Nanobody design against a Botryosphaeriaceae hypervirulence associated TUDOR domain protein

The target, a hypervirulence associated TUDOR domain-containing protein: MANPGGDSAARLTRHSNPRLPAQEFAVGDRVQIKSEPQTQTYEITDAYINKGERVWMYSLKGEGEDEARLVEEGELKR

The starting binder, a nanobody of 114 residues: DVQLQESGGGLVQAGGSLRLSCAASGSTSPIQLAGWWRQAPGKEREFVARIFSNGDAALADSVKGRFTISIDSAENTLALQMNRLKPEDTAVYYCFAYLRYEYWGQGTQVTVSS

The site covers target strand residues Asp46, Tyr48 to Asn50, Met57, Ser59, Arg69 and Leu70, and target loop residues Lys51 to Glu53, Glu67 and Ala68. All structures here are computed, so every binding effect is a prediction and not a measurement.

Numbering runs sequentially along each chain and follows no antibody scheme. Residues belong to the binder unless marked as the target's. Each trial alters the current lead, meaning the best design so far.

In CDR3, Glu102 rests against target Ala68, and their backbones share a hydrogen bond. How does p.Glu102Lys compare with the starting design in affinity?

Prediction: It far outperforms the start and becomes the current lead. Lys102 keeps the backbone bond without the packing. Tyr98 gains a hydrogen bond to target Tyr48 and leaves target Ala68, while Arg45 reaches target Met1. A positive charge probably suits the surroundings of target Asp46 better than a negative one.

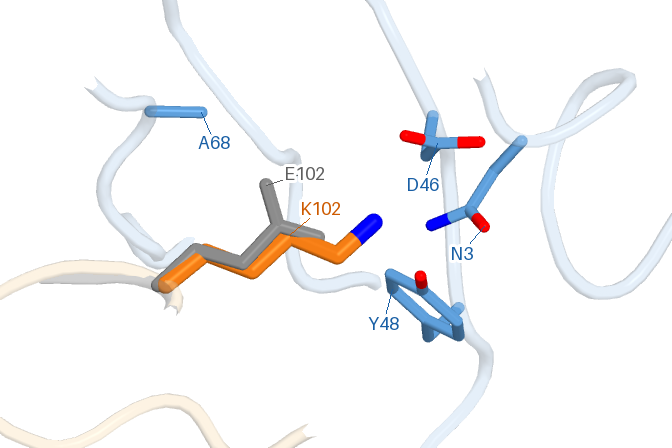
The p.Glu102Lys change, with the old side chain gray, the new one orange, and target Asn3, Asp46, Tyr48 and Ala68 blue. Each close-up shows one of several predicted models, with close polar atoms joined by dashes; some don't hold up in repeat predictions, and the text doesn't count them.

Phe52 in CDR2 lies against target Tyr48, Ile49, Asn50 and Met57. What is the impact of p.Phe52Leu on binding strength?

Prediction: Binding strength decreases, so Phe52 stays. Leucine reaches only target Asn50 and Met57, which suggests that it is too small to cover the patch the ring spans.

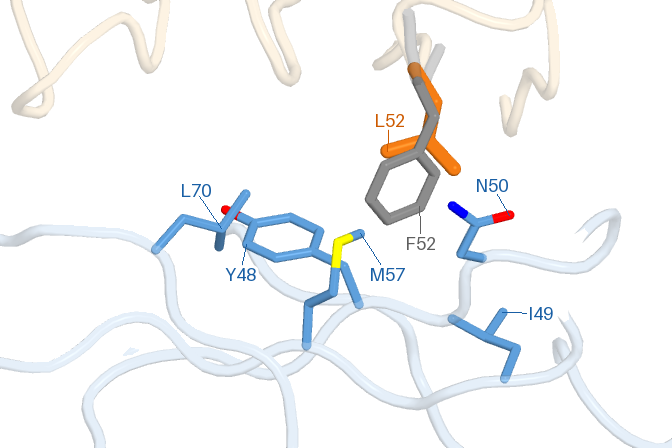
The p.Phe52Leu change beside target Tyr48, Ile49, Asn50 and Met57.

Tyr98 in CDR3 hydrogen bonds to target Tyr48 and Ser59, and packs against both as well as target Arg69 and Leu70. Can p.Tyr98Arg be regarded as beneficial for engaging the target?

Prediction: No, it is highly detrimental and is dropped. The binder cannot be placed reliably, so its new contacts are unknown. A flexible cation near target Arg69 is plausibly a poor substitute for a packed ring.

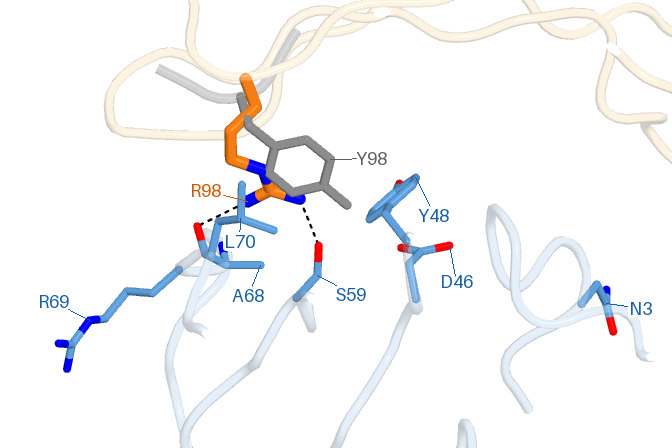
The p.Tyr98Arg change with target Tyr48, Ser59, Arg69 and Leu70.

Is p.Tyr98Phe, which keeps that ring but removes the hydroxyl bonded to target Tyr48 and Ser59, a gain-of-affinity change?

Prediction: No, it reduces affinity, and Tyr98 stays. Phenylalanine contacts target Ser59, Ala68, Arg69 and Leu70 but loses the hydrogen bonds. The setback is milder than with arginine, so both ring and hydroxyl appear to contribute.

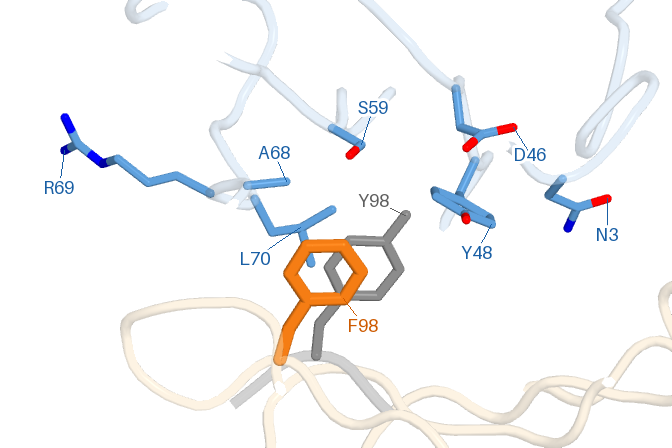
The p.Tyr98Phe change with target Tyr48, Ser59, Ala68, Arg69 and Leu70.

Arg50 in CDR2 forms a salt bridge with target Asp7 and a hydrogen bond to the backbone of target Ile49. Would p.Arg50Tyr be preferred over the current lead?

Prediction: Yes, it binds better and is carried forward. Tyr50 keeps the hydrogen bond and lies against target Ala9 and Tyr48. Phe96 also meets target Tyr48, while Arg45 leaves target Met1. The added aromatic packing seems to outweigh the lost salt bridge.

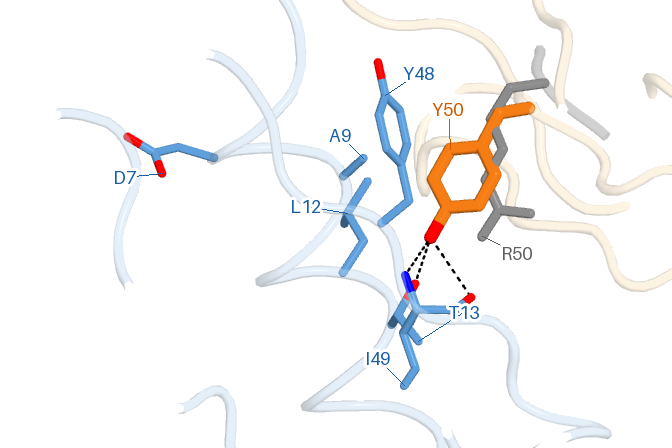
The p.Arg50Tyr change near target Asp7, Ala9, Tyr48 and Ile49.

Leu33 in CDR1 nestles against target Tyr48 and Leu70. How does p.Leu33Phe compare with the current lead in affinity?

Prediction: It falls far short, and Leu33 stays. No dependable binding arrangement emerges, perhaps because a rigid ring is too bulky for the space leucine fills.

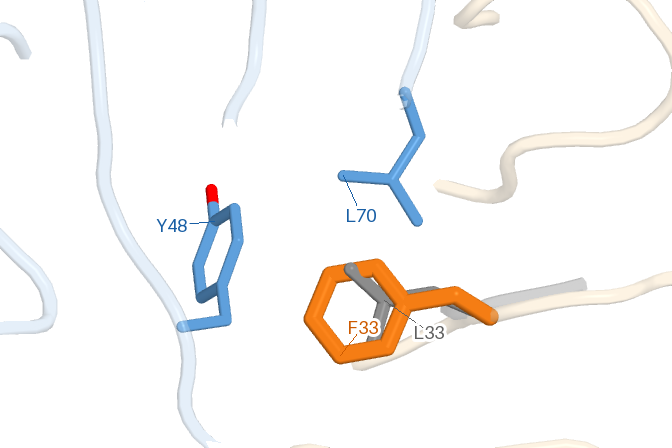
The p.Leu33Phe change beside target Tyr48 and Leu70.

Leu59 in CDR2 makes no lasting contact with the target. What does p.Leu59Tyr do to binding strength?

Prediction: Binding strength is essentially unaffected, and the current lead stands. Tyrosine finds no steady partner either, as might be expected outside the interface.

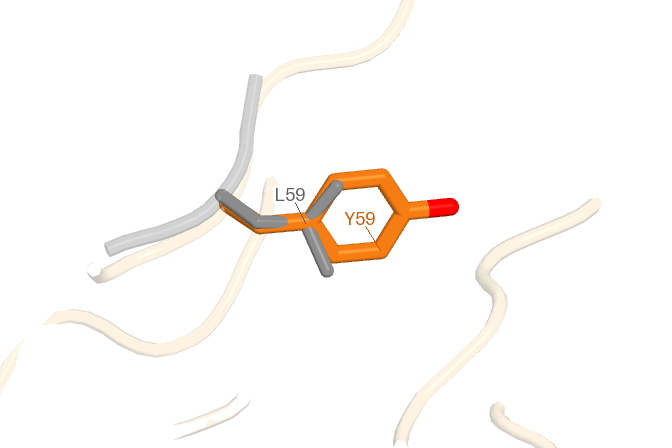
The p.Leu59Tyr change, with no target residue near enough to draw.

Is p.Leu33Arg, which puts a charge where leucine touches target Tyr48 and Leu70, beneficial for engagement?

Prediction: No, it is strongly detrimental and is discarded. The binder's placement becomes uncertain. Together with the phenylalanine result, this suggests that the spot needs a compact, nonpolar side chain.

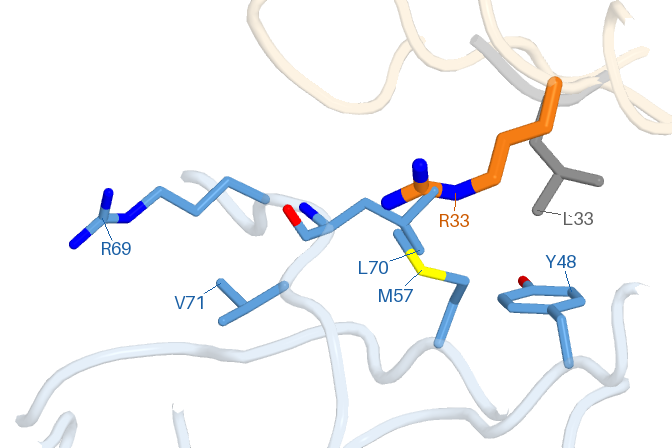
The p.Leu33Arg variant laid onto the earlier design's pose, with target Tyr48, Met57, Arg69 and Leu70.

Tyr50 contacts target Ala9 and Tyr48 and bonds to the backbone of target Ile49. Does p.Tyr50Phe bring a gain in affinity?

Prediction: No, affinity drops, so Tyr50 stays. Phenylalanine keeps the packing but loses the hydrogen bond, while Trp37 reaches target Asp7 and Arg45 reaches target Ala2. The bond, which both arginine and tyrosine supply, probably matters more than these additions.

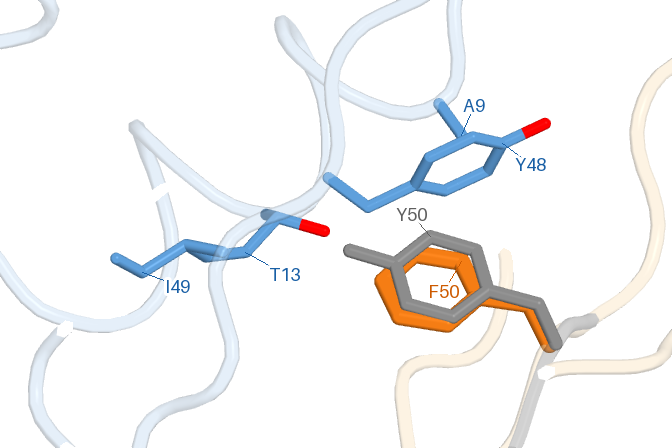
The p.Tyr50Phe change near target Ala9, Tyr48 and Ile49.

In the current lead, Lys102 has a salt bridge with target Asp46 alongside its backbone bond to target Ala68. Would p.Lys102Arg be preferred?

Prediction: No, the current lead binds better and is kept. Arginine retains both interactions and adds packing against target Ala68, but Phe96 loses touch with target Tyr48. Charge alone seems insufficient, and the broader guanidinium group may disturb nearby packing.

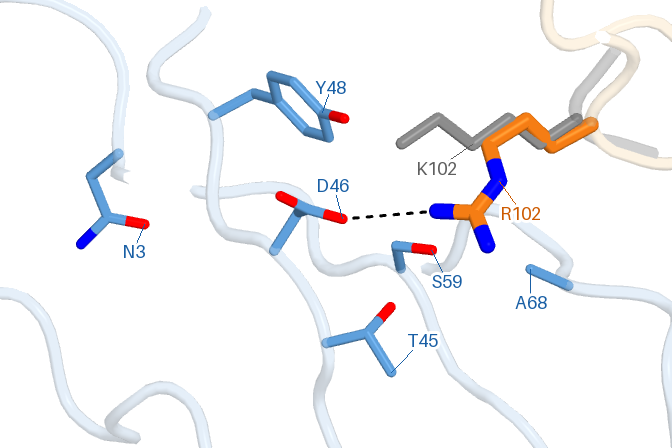
The p.Lys102Arg change with target Asp46, Tyr48 and Ala68.

Leu59 has no steady partner, Tyr98 bonds to target Tyr48 and Ser59, Arg100 grazes target Ala68 and Arg69, and Tyr101 rests on target Glu67. How does p.Leu59Phe/p.Tyr98Ser/p.Arg100Phe/p.Tyr101Phe compare with the current lead?

Prediction: It falls far short in affinity and is set aside. The binder shifts, and Ser98 touches only target Leu70. Phe100 meets target Arg69, Phe101 stays on target Glu67, Phe59 remains unengaged, and Lys102 gains a hydrogen bond to target Tyr48. Losing Tyr98 is a likely cause given the earlier trials, although no change is isolated here.

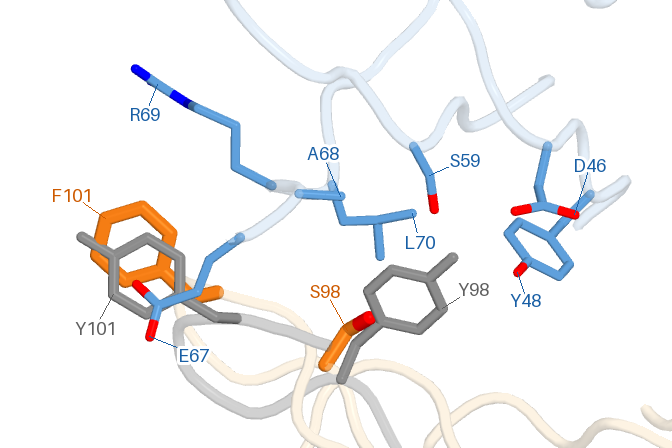
The p.Tyr98Ser/p.Tyr101Phe changes with target Tyr48, Ser59, Glu67 and Leu70.

Ala58 in CDR2 has no consistent contact with the target. What is the impact of p.Ala58Thr on binding strength?

Prediction: Binding strength increases, and Thr58 joins the current lead. Threonine just brushes target Ile49 and Lys51. It may fill a little space at the rim, but such faint contacts do not fully explain the gain.

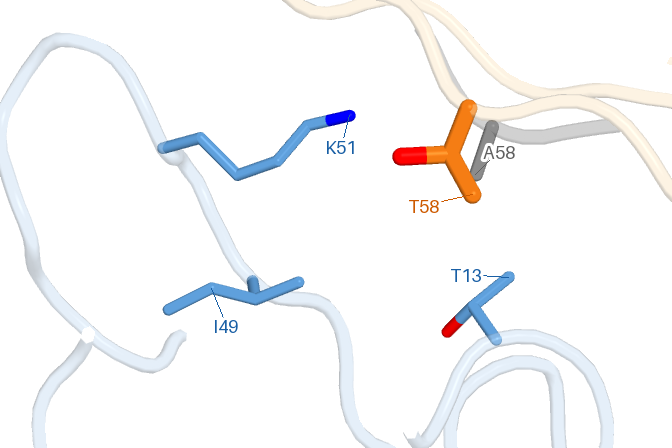
The p.Ala58Thr change near target Thr13, Ile49 and Lys51.

Leu33 touches target Tyr48 and Leu70, Thr58 skims target Ile49 and Lys51, and Phe96 leans on target Tyr48. Asp56 packs against target Asn50 and Lys51 and bonds to the backbone of target Lys51 and Gly52. Can p.Leu33Met/p.Asp56Thr/p.Thr58Asn/p.Phe96Met be regarded as beneficial?

Prediction: No, it is detrimental to binding and is not kept. The binder shifts, and Asn58 gains hydrogen bonds to target Lys51 and the target Ile49 backbone. However, Met33 loses target Leu70, Met96 scarcely reaches target Tyr48, and neither Thr56 nor the Ala57 backbone retains a bond to target Lys51. The losses seem to outweigh the gains, though no single change can be blamed.

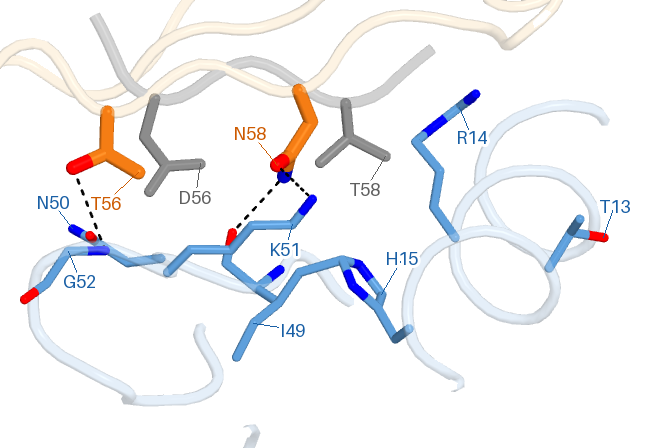
The p.Asp56Thr/p.Thr58Asn changes beside target Ile49, Asn50, Lys51 and Gly52.

Is p.Phe52Tyr, which adds a hydroxyl to the ring covering target Tyr48, Ile49, Asn50 and Met57, a gain-of-affinity change?

Prediction: No, it reduces affinity sharply, and Phe52 stays. Tyr52 bonds to the backbone of target Tyr48 but stops packing against that residue. Asp56 loses its contact with target Asn50, and Lys102 its salt bridge with target Asp46. Making room for the hydroxyl may unsettle the wider fit at a cost the new bond cannot repay.

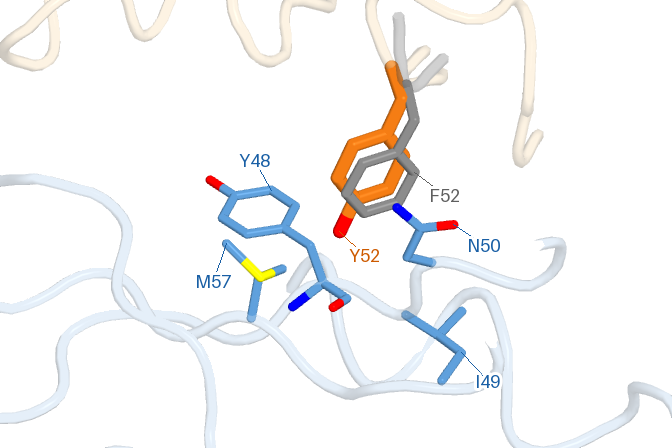
The p.Phe52Tyr change beside target Tyr48, Ile49, Asn50 and Met57.

With Thr58 now present, Leu33 still sits against target Tyr48 and Leu70. Would p.Leu33Phe be preferred in this background?

Prediction: No, the current lead binds far better and remains. Again there is no trustworthy placement for the variant, which supports the idea that room here is limited.

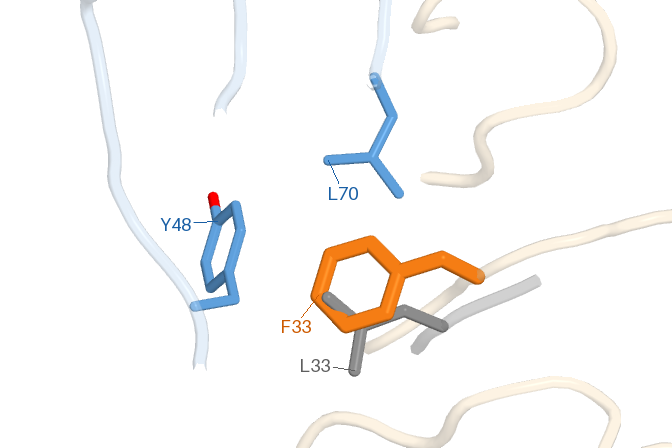
The p.Leu33Phe change in this trial, with target Tyr48 and Leu70.

Phe96 in CDR3 lies against target Tyr48. How does p.Phe96Trp compare with the current lead in affinity?

Prediction: It falls far short, so Phe96 stays. Tryptophan still packs against target Tyr48, leaving the loss unexplained by the contacts. Its larger ring might crowd neighboring residues.

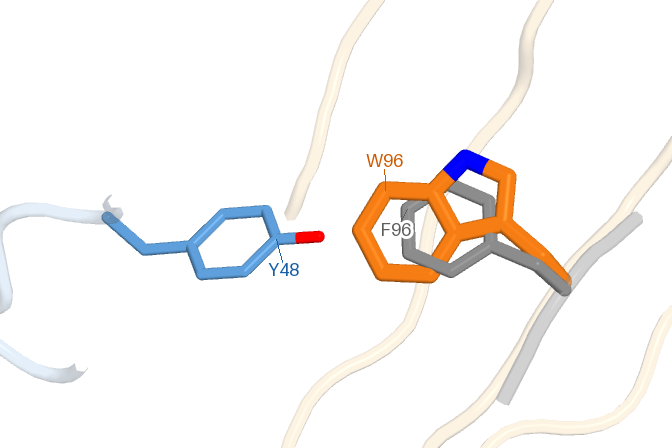
The p.Phe96Trp change next to target Tyr48.

In CDR1, Ser29 and Pro30 lack steady target contacts and Gln32 grazes target Leu70, while Asn54 in CDR2 hydrogen bonds to target Asn50. What does p.Ser29Tyr/p.Pro30Arg/p.Gln32Glu/p.Asn54Asp do to binding strength?

Prediction: Binding strength increases, and the whole set is carried forward. Glu32 settles against target Leu70, and Asp54 keeps the bond to target Asn50 despite the like charge of nearby target Glu53. Tyr29 and Arg30 stay unengaged. The closer packing may help, but the credit cannot be assigned to any one change.

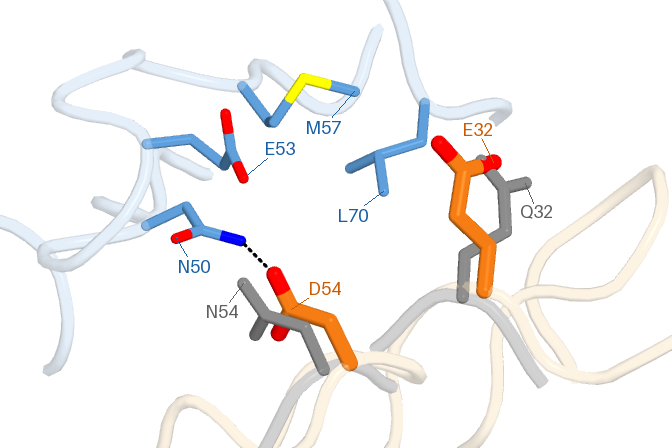
The p.Gln32Glu/p.Asn54Asp changes with target Asn50, Glu53, Met57 and Leu70.

Tyr50 engages target Tyr48 and Ile49, Asp54 bonds to target Asn50, Asp56 holds target Asn50 to Gly52, and Tyr101 rests on target Glu67. Is p.Tyr50Asn/p.Asp54Ser/p.Asp56Tyr/p.Tyr101His beneficial for engagement?

Prediction: No, it is severely detrimental and is dropped. His101 keeps its contact, but Asn50 only skims target Tyr48, Ser54 hardly reaches target Asn50, and Tyr56 merely brushes target Asn50 and Gly52. The combined loss of CDR2 hydrogen bonds is a likely reason, though each change's share is unknown.

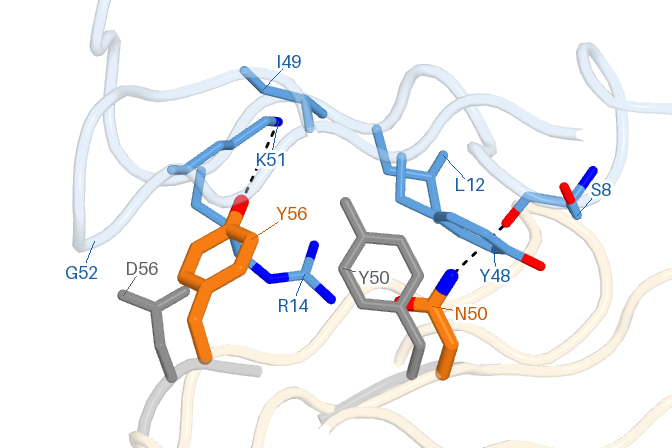
The p.Tyr50Asn/p.Asp56Tyr changes with target Tyr48, Ile49, Lys51 and Gly52.

The best design overall carries p.Ser29Tyr/p.Pro30Arg/p.Gln32Glu/p.Arg50Tyr/p.Asn54Asp/p.Ala58Thr/p.Glu102Lys. It is predicted to bind far better than the start, and its interface is modeled with confidence.

Its sequence: DVQLQESGGGLVQAGGSLRLSCAASGSTYRIELAGWWRQAPGKEREFVAYIFSDGDATLADSVKGRFTISIDSAENTLALQMNRLKPEDTAVYYCFAYLRYKYWGQGTQVTVSS

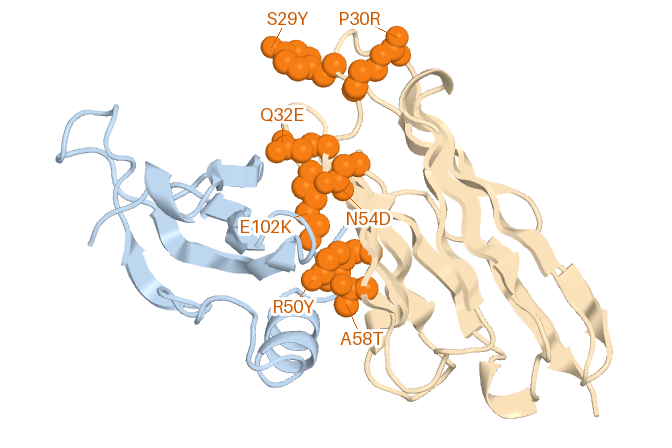
The whole final complex, with the target pale blue, the binder pale orange, and side chains that differ from the start as orange spheres.

What does this target want from a binder?

The predictions favor closely fitted packing around target Tyr48, supplied by a compact leucine at binder position 33, phenylalanines at 52 and 96, and tyrosines at 50 and 98. Both tyrosine hydroxyls appear useful, with Tyr50 bonding to the backbone of target Ile49 and Tyr98 to target Tyr48 and Ser59.

Around that core, they favor lysine over glutamate or arginine at binder position 102, near target Asp46, and threonine over alanine at 58. Short hydrogen-bonding side chains at 54 and 56 seem to suit target Asn50 to Gly52, although that evidence comes only from combined changes.

The predictions argue against bulk or charge at binder position 33, a smaller side chain or an added hydroxyl at 52, a larger ring at 96, and giving up the tyrosine at 50 or 98.